Client: The target is the four-helix bundle copper-binding protein from Halosegnis sp. DT85.

Target sequence: MTQPRQQAGGYGTIGPMEQQQGTVTGQGFPAPGPDITLEEAISEEMRVVLHDFVESANVAEWCADRCLDEQGMAECARLCRDVADIARLNVELLARDSAFGAELAEVFVVAAEAAARECARHPTKHCQECAEVLPRAARATRKMLASFEQGGQIQPGQGIGQF

Starting minibinder sequence: MSVPEKIARIILRELHRGLKPYAPENKKGFEIFERIFSLRDFKREYRNNPEFKKFIDEAYEKFIKKNDYLERLFEIFLRLLKKAL

A model of the two together, with the target as the first chain:
């Protein structure tokens, strides 16, 4: 057997193994996935994004908590709590190469950009921190999604009746 | 709960909130929508309930498409409907 093992480990760029005919019927038997570490399996883009999700969750959680002590900050608190929750779930999905990791990463971009816009309206340090961190994380996530070639880019104008 | 349903629930909460200003245009449709927390229930109601279908179709054309935040979330939701169901 001279077929290479599956490429790129257990992450979303794995193509199907090319099947080989055995000595019996034409059934294809996919080779086992590679025995590699997470570090060996992920791209540089993914490595950055996983780190950025953790940082985003931390600063957004902090910001949301601080916002609860301040007048006029309810929307910031709500958006930052959502960002933190979404970022943590994204770590789980992307680390295990979930078929839906890209979709949740798209949600993260939308949520992070909205939270950053809201946080930018407030002079407090915790809000200004989110206004800097979250757009950077969103840009890294967009870059990762673009590298998937079929990533979850939002396509305007799709009709509801397509399902 | 499956992963696509978890993601859909996150999006639906935001859509329920975001469509409140539109709710007076069709209160009955919005009341149905507020009770939908899954891809499965959304698909069932959209296919089987003309009042809900009308609400969604009109809300999409008249309101959601004019709000970048809601439009981006709704487009992701539609892709989940196609992919998961």
């Amino acid at each position: 057997m001279t077929q290479p093992r599956q490429q790129a480990g257990g992450y979303g760029t794995i193509g199907p193994m090319e099947q080989q005919q055995g000595t019996v019927t034409g059934q294809g038997f996919p080779a086992p996935g590679p025995d590699i570490t997470l570090e060996e399996a992920i791209s540089e883009e993914m490595r950055v994004v996983l780190h950025d999700f953790v940082e985003s969750a931390n600063v957004a959680e902090w910001c949301a908590d601080r916002c609860l002590d301040e007048q006029g900050m309810a929307e910031c608190a709500r958006l930052c709590r959502d960002v933190a929750d979404i970022a943590r779930l994204n770590v789980e999905l992307l680390a295990r190469d979930s078929a839906f990791g890209a979709e949740l990463a798209e949600v993260f971009v939308v949520a992070a950009e909205a939270a950053a816009r809201e946080c930018a309206r407030h002079p407090t340090k915790h809000c200004q921190e989110c206004a800097e961190v979250l757009p950077r994380a969103a840009r890294a996530t967009r870059k990762m999604l673009a590298s998937f070639e079929q990533g979850g880019q939002i396509q305007p104008g799709q009709g509801i009746g397509q399902f | 709960m499956s992963v696509p349903e978890k993601i859909a629930r996150i999006i639906l909460r935001e859509l329920h909130r975001g469509l409140k200003p539109y709710a007076p245009e069709n209160k009955k449709g919005f009341e149905i929508f507020e009770r939908i927390f899954s891809l499965r229930d959304f698909k069932r109601e959209y296919r089987n309930n003309p009042e809900f279908k009308k609400f969604i179709d009109e809300a999409y054309e008249k309101f959601i498409k004019k709000n970048d935040y809601l439009e981006r979330l709704f487009e992701i939701f539609l892709r989940l409907l196609k992919k998961a169901l």

Consultant: Every structure and every effect on binding described here comes from computation, not experiment.

Client: Does Y69F strengthen the binder's attachment to the target?

Consultant: No, predicted binding gets much weaker. The binder's Tyr69, in helix 5, rests against the target's Val110 and Ala114, and with phenylalanine there is no reliable model of the complex. Only a hydroxyl is removed, which suggests that it matters, although these nonpolar contacts don't show why.

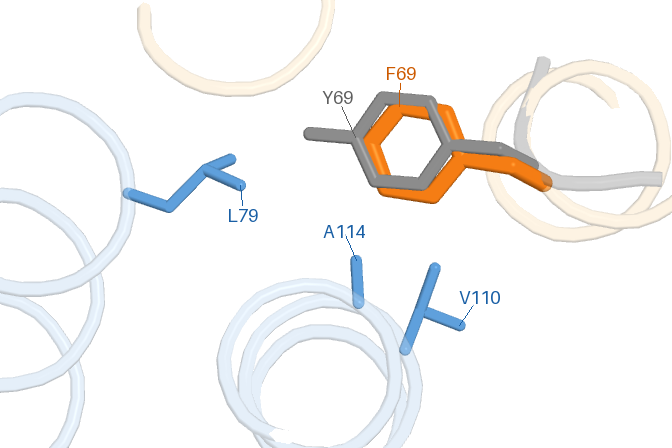
Y69F beside the target's Leu79, Val110 and Ala114, with the old side chain gray, the new one orange and target residues blue. Throughout, dashed lines are the polar contacts of just the one model drawn; only those that persist from model to model count as bonds in the text.

Client: How does L78F+K82A alter the interaction?

Consultant: The predicted interaction is diminished. In helix 5, the binder's Leu78 lies against Ile160 and Phe163 in the target's C-terminal tail, and phenylalanine keeps the same partners. Binder position 82 stays peripheral, grazing the target's Gln162 as lysine and Gln158 and Phe163 as alanine. The rigid ring may fit less well than leucine, but either mutation could be responsible.

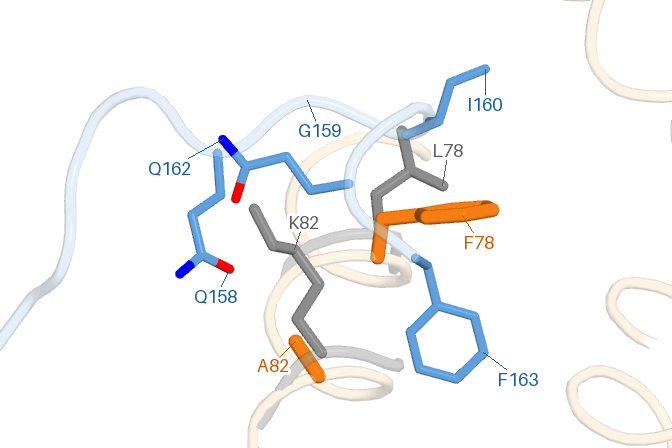
L78F+K82A with the target's Gln158, Ile160, Gln162 and Phe163.

Client: Is binding impaired by K27L+K82N?

Consultant: Not at all; it is predicted to be enhanced, and this variant becomes the current lead. Binder position 27, in helix 2, has no lasting contact with the target as either residue. The binder's Asn82 brushes the target's Phe163 instead of Gln162, and the binder's Arg79 gains packing against the target's Ile154. The tail may settle differently, but these small changes don't clearly explain the gain or assign it to one mutation.

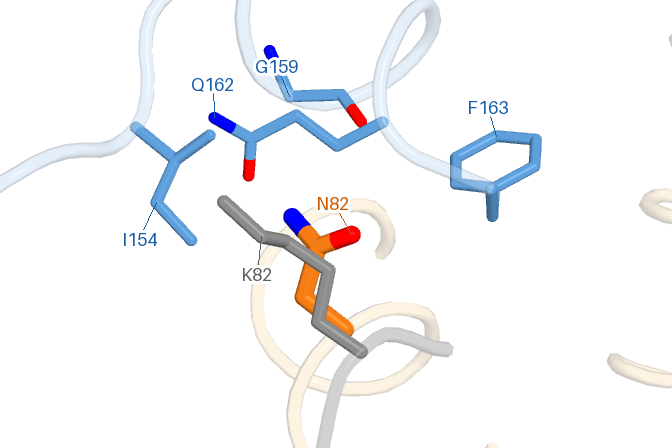
K82N near the target's Ile154, Gly159, Gln162 and Phe163.

Client: Does R17Q reduce how well the binder holds on?

Consultant: Yes, the modelled hold is greatly reduced. The binder's Arg17, in helix 1, forms a salt bridge with the target's Glu75 and lies along the target's Arg78, despite their like charges. Glutamine keeps the packing but loses the bridge. Elsewhere, the binder's Arg13 gains a bridge to the target's Asp82, while the binder's Ala84 leaves the target's Phe100. I infer that pairing with Glu75 is worth more than relieving the repulsion.

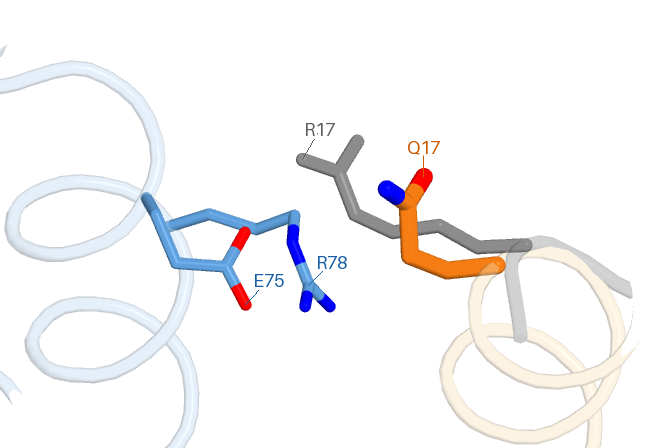
R17Q with the target's Glu75 and Arg78.

Client: What would you expect R72H+R79Y to do to binding strength, if anything?

Consultant: Probably weaken it severely, and no dependable bound arrangement emerges. Both arginines are in the binder's helix 5. Arg72 packs against the target's Val110 and pairs with Glu113, close to the target's Arg142; the binder's Arg79 pairs with the target's Glu106 and touches Ile154. Histidine is shorter and mostly neutral, and tyrosine is uncharged, so losing the salt bridges is a plausible cause, though I can't divide the effect between them.

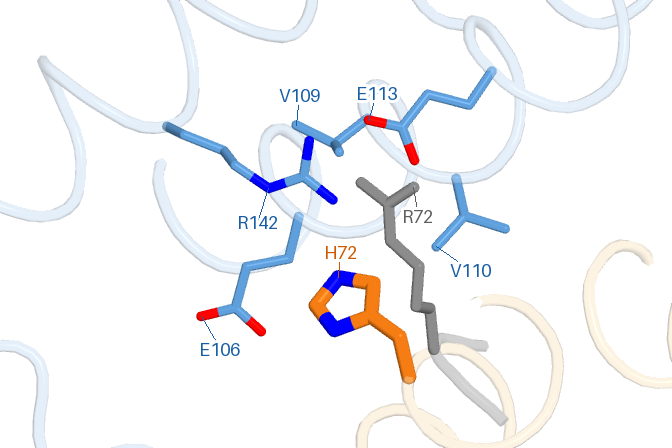
R72H among the target's Glu106, Val110, Glu113 and Arg142.

Client: Does K43E+L73V strengthen binding?

Consultant: No, computed binding gets far weaker, and the binder's placement becomes uncertain. In the current lead, Lys43 in helix 3 lies against the target's Phe163, and the binder's Leu73 in helix 5 covers the target's Val110. Glutamate reverses a charge and offers less hydrocarbon to the ring, while valine has less reach than leucine and suits helices less well. Either could do the damage.

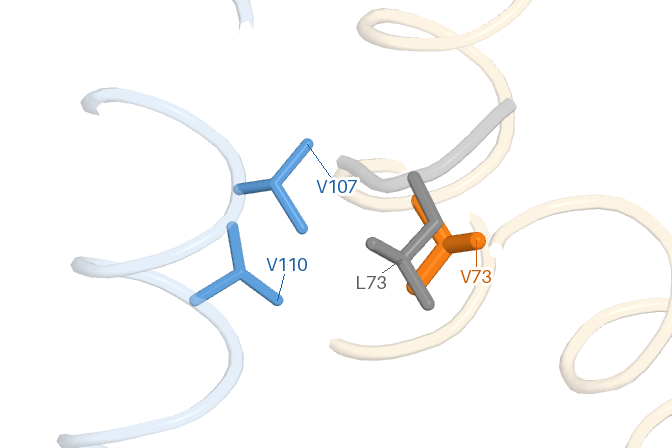
L73V near the target's Val107 and Val110, with the variant laid onto the earlier design's pose.

Client: State how R47F+Y60V alters the interaction.

Consultant: It is diminished in the prediction. The binder's Arg47, in helix 3, only skims the target's Phe163, whereas phenylalanine packs against both Ile160 and Phe163. The binder's Asn82 also settles against that Phe163. In helix 4, the binder's Tyr60 lightly touches the target's Pro156, and valine makes no persistent contact. Extra packing on the tail is therefore no guarantee of improvement. Removing the tyrosine might unsettle the binder's fold, but that mutation isn't isolated.

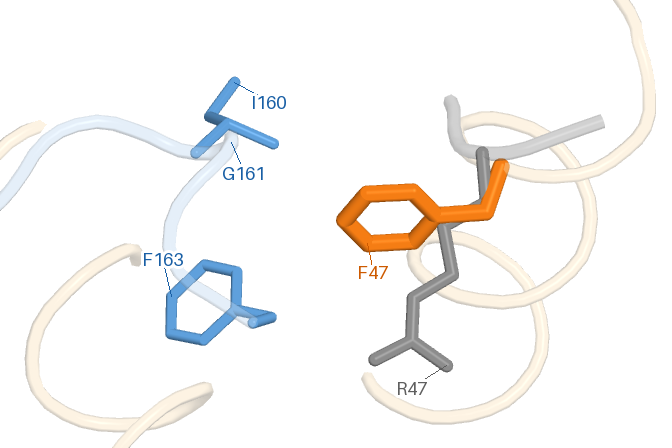
R47F with the target's Ile160, Gly161 and Phe163.

Client: Is binding impaired by V3A?

Consultant: No, it is computed to be enhanced, so V3A joins the current lead. At the start of helix 1, the binder's Val3 contacts the target's Leu93 and Phe100, and alanine keeps Leu93. The binder's Lys6 gains packing against the target's Leu89, while the binder's Arg79 loses the target's Ile154. A smaller, helix-favoring residue may let this end of the helix sit more comfortably on the hydrophobic surface.

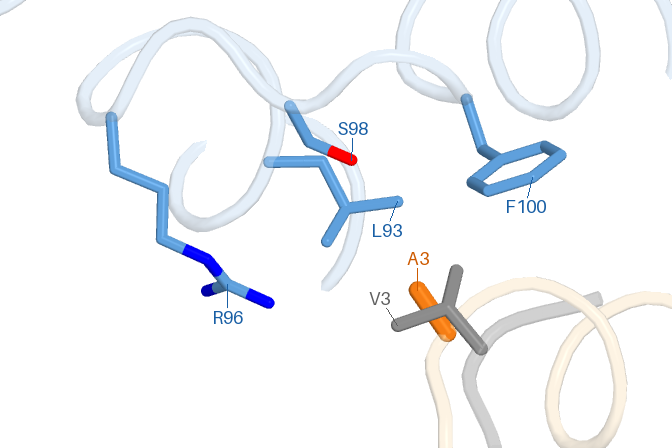
V3A beside the target's Leu93, Arg96, Ser98 and Phe100.

Client: Does I7V loosen the binder's hold?

Consultant: Yes, the predicted hold is much reduced. One turn along helix 1, the binder's Ile7 reaches the target's Leu93, Phe100 and Leu104. Valine, one carbon smaller, retains only Leu104. This position appears to need enough bulk to span the hydrophobic patch, even though trimming its neighbor was favorable.

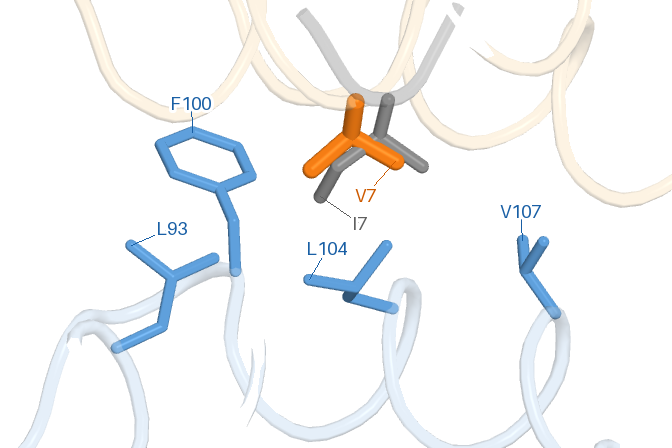
I7V with the target's Leu93, Phe100, Leu104 and Val107.

Client: What do you expect from I76R+R79K?

Consultant: Probably much weaker binding, with no trustworthy model of the pair. The binder's Ile76, in helix 5, packs against the target's Glu103, Glu106 and Val107, and the binder's Arg79 bridges to that same Glu106. Nearby glutamates make arginine look attractive at 76, but it could put a charge where snug nonpolar packing is needed. Lysine at 79 keeps the charge while changing reach and hydrogen bonding, so it may contribute too.

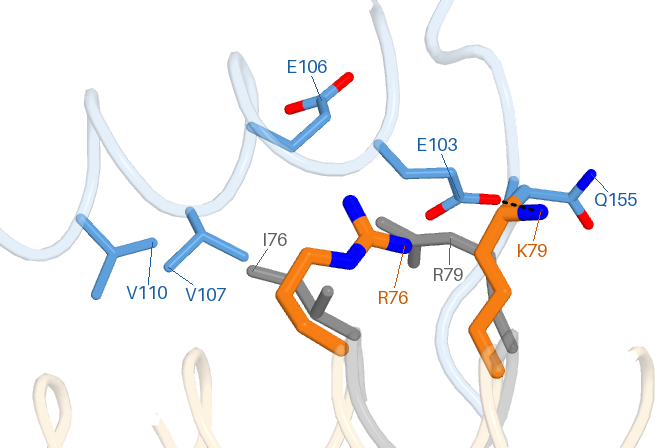
I76R+R79K with the target's Glu103, Glu106, Val107 and Val110.

Client: Does E14D strengthen binding?

Consultant: No, modelled binding gets weaker. The binder's Glu14, in helix 1, forms a salt bridge with the target's Arg78 while sitting near the target's Asp82. Aspartate loses the bridge yet stays close to that like charge, and the binder's Arg17 also loses its bridge to the target's Glu75. Length seems to matter here as well as charge.

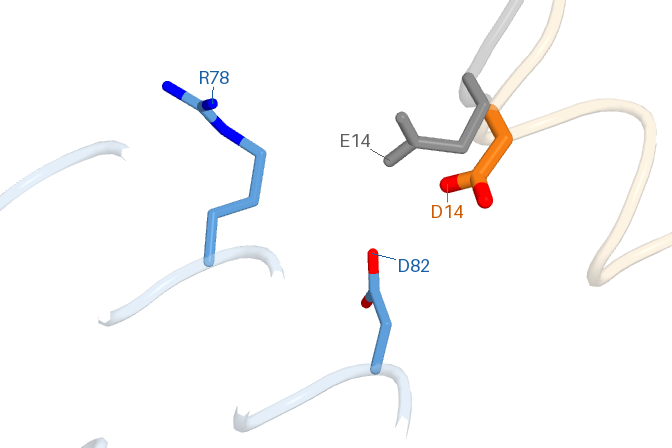
E14D with the target's Arg78 and Asp82.

Client: How does R72F change the interaction?

Consultant: The expected interaction is sharply diminished, and the binder finds no convincing position. Phenylalanine could in principle cover the target's Val110 and avoid repulsion from Arg142, but it cannot replace the salt bridge to the target's Glu113. With this mutation made alone, the binder's Arg72 looks important in its own right.

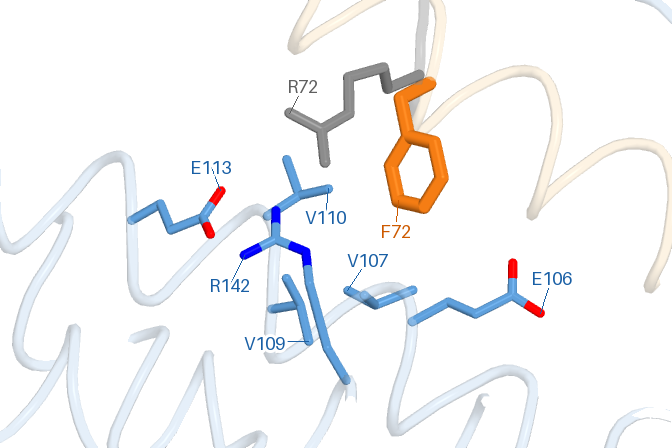
R72F near the target's Val110, Glu113 and Arg142.

Client: Is binding impaired by I56M+L81I?

Consultant: No, the prediction is enhanced binding, and both mutations enter the current lead. Binder position 56, in helix 4, touches the target's Ile160 before and after, and binder position 81, in helix 5, likewise stays against the target's Phe163. The binder's Phe42 gains packing on Phe163 as well. Flexible methionine and differently branched isoleucine may shape a better hydrophobic cradle for the tail, but the credit belongs to the pair.

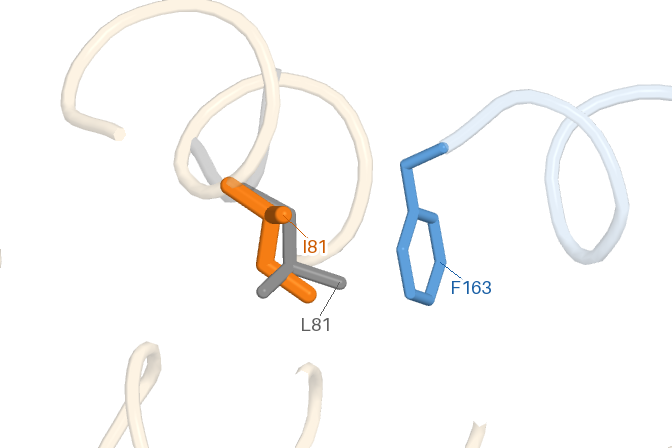
L81I beside the target's Phe163.

Client: Does R72Y reduce the hold on the target?

Consultant: Yes, the computed hold drops steeply. Tyrosine keeps the contact with the target's Val110, hydrogen-bonds to Glu106, and packs against Glu106 and Ile154. The binder's Glu75 also picks up the target's Pro156. However, the bridge to the target's Glu113 is gone. Taken with the histidine and phenylalanine variants, this suggests that a ring is a poor substitute for arginine's long, positive side chain, even when it finds new contacts.

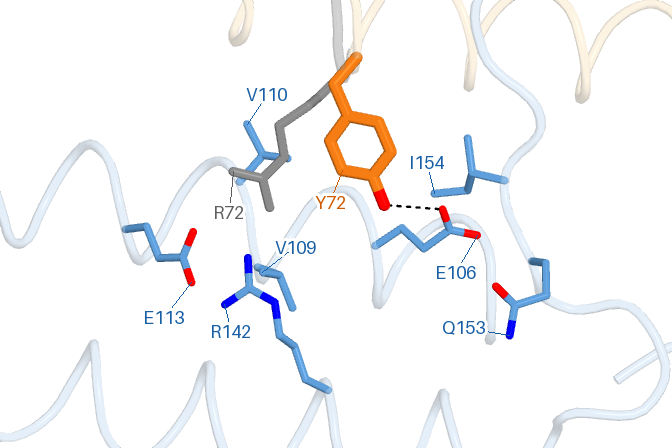
R72Y with the target's Glu106, Val110, Glu113, Arg142 and Ile154.

Client: What should R17E+F74N do to binding strength?

Consultant: Probably weaken it a great deal, and the modelled binder shifts position. Its Glu17 still lies against the target's Arg78, but forms no salt bridge, and the pairing with the target's Glu75 is lost, as it was with glutamine. In helix 5, the binder's Phe74 had packed against the target's Ile160; asparagine instead touches and hydrogen-bonds to the target's Tyr11.

The binder's Phe42, Lys43 and Tyr46 lose contacts with the C-terminal tail. Phe42 now meets the target's Tyr11 and Ile14, and the binder's Arg13 pairs with the target's Asp85. Both the lost bridge and a polar residue in the tail's cradle could contribute.

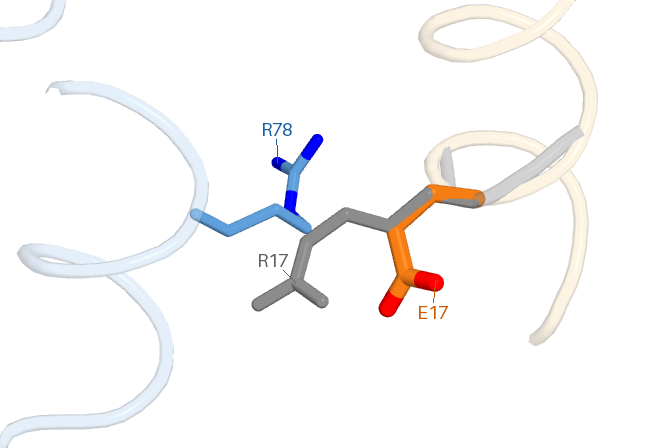
R17E near the target's Arg78, with the old binder laid onto the new pose.

Client: Does Y46W+E61K strengthen binding?

Consultant: No, predicted binding stays about the same, so the current lead stands. The binder's Tyr46, in helix 3, contacts the target's Ile160 and Phe163, and tryptophan keeps these and adds Gly161. Binder position 61, in helix 4, makes no regular target contact either way. The binder's Arg13 loses a bridge to the target's Asp82. The larger ring seems tolerated, though opposing effects could be cancelling.

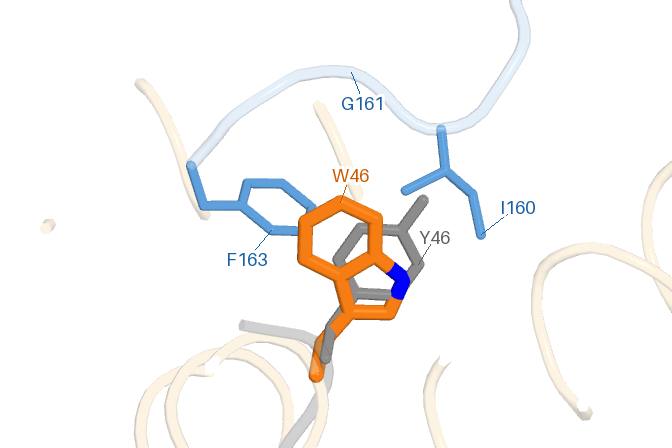
Y46W with the target's Ile160, Gly161 and Phe163.

Client: Which design comes out best overall?

Consultant: The one carrying V3A+K27L+I56M+L81I+K82N. It is predicted to bind far better than the starting design, with a confidently modelled interface.

Its sequence is: MSAPEKIARIILRELHRGLKPYAPENLKGFEIFERIFSLRDFKREYRNNPEFKKFMDEAYEKFIKKNDYLERLFEIFLRLINKAL

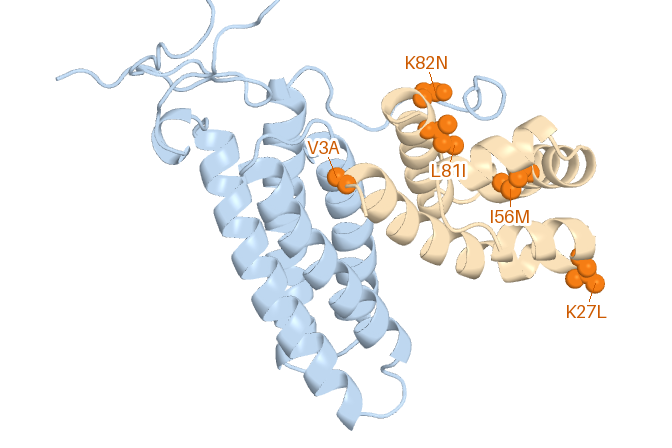
The whole final complex, with the target pale blue, the binder pale orange and side chains that differ from the start as orange spheres.

Client: What does this target want from a binder?

Consultant: The predictions favor hydrophobic packing flanked by well-placed charges. In the binder's helix 1, they favor small Ala3 and full-sized Ile7 against the target's Leu93, Phe100 and Leu104 patch. Further along, the binder's Glu14 and Arg17 supply long, charged side chains for the target's Arg78 and Glu75, respectively.

In helix 5, they favor keeping Tyr69 over the target's Val110 and Ala114, and the binder's Arg72 paired with the target's Glu113. The binder's Leu73 and Ile76 cover the target's Val110 and Val107, and its Arg79 pairs with the target's Glu106, though the evidence for these comes from paired mutations. The target's Ile160 and Phe163 seem best served by a nonpolar cradle that includes the binder's Phe42, Tyr46, Met56, Phe74, Leu78 and Ile81.

The predictions disfavor shortening binder positions 7 or 14, removing the positive charge at 17, dropping the hydroxyl at 69, or putting a ring at 72. They also caution against giving up an existing salt bridge to add packing or escape a nearby like charge.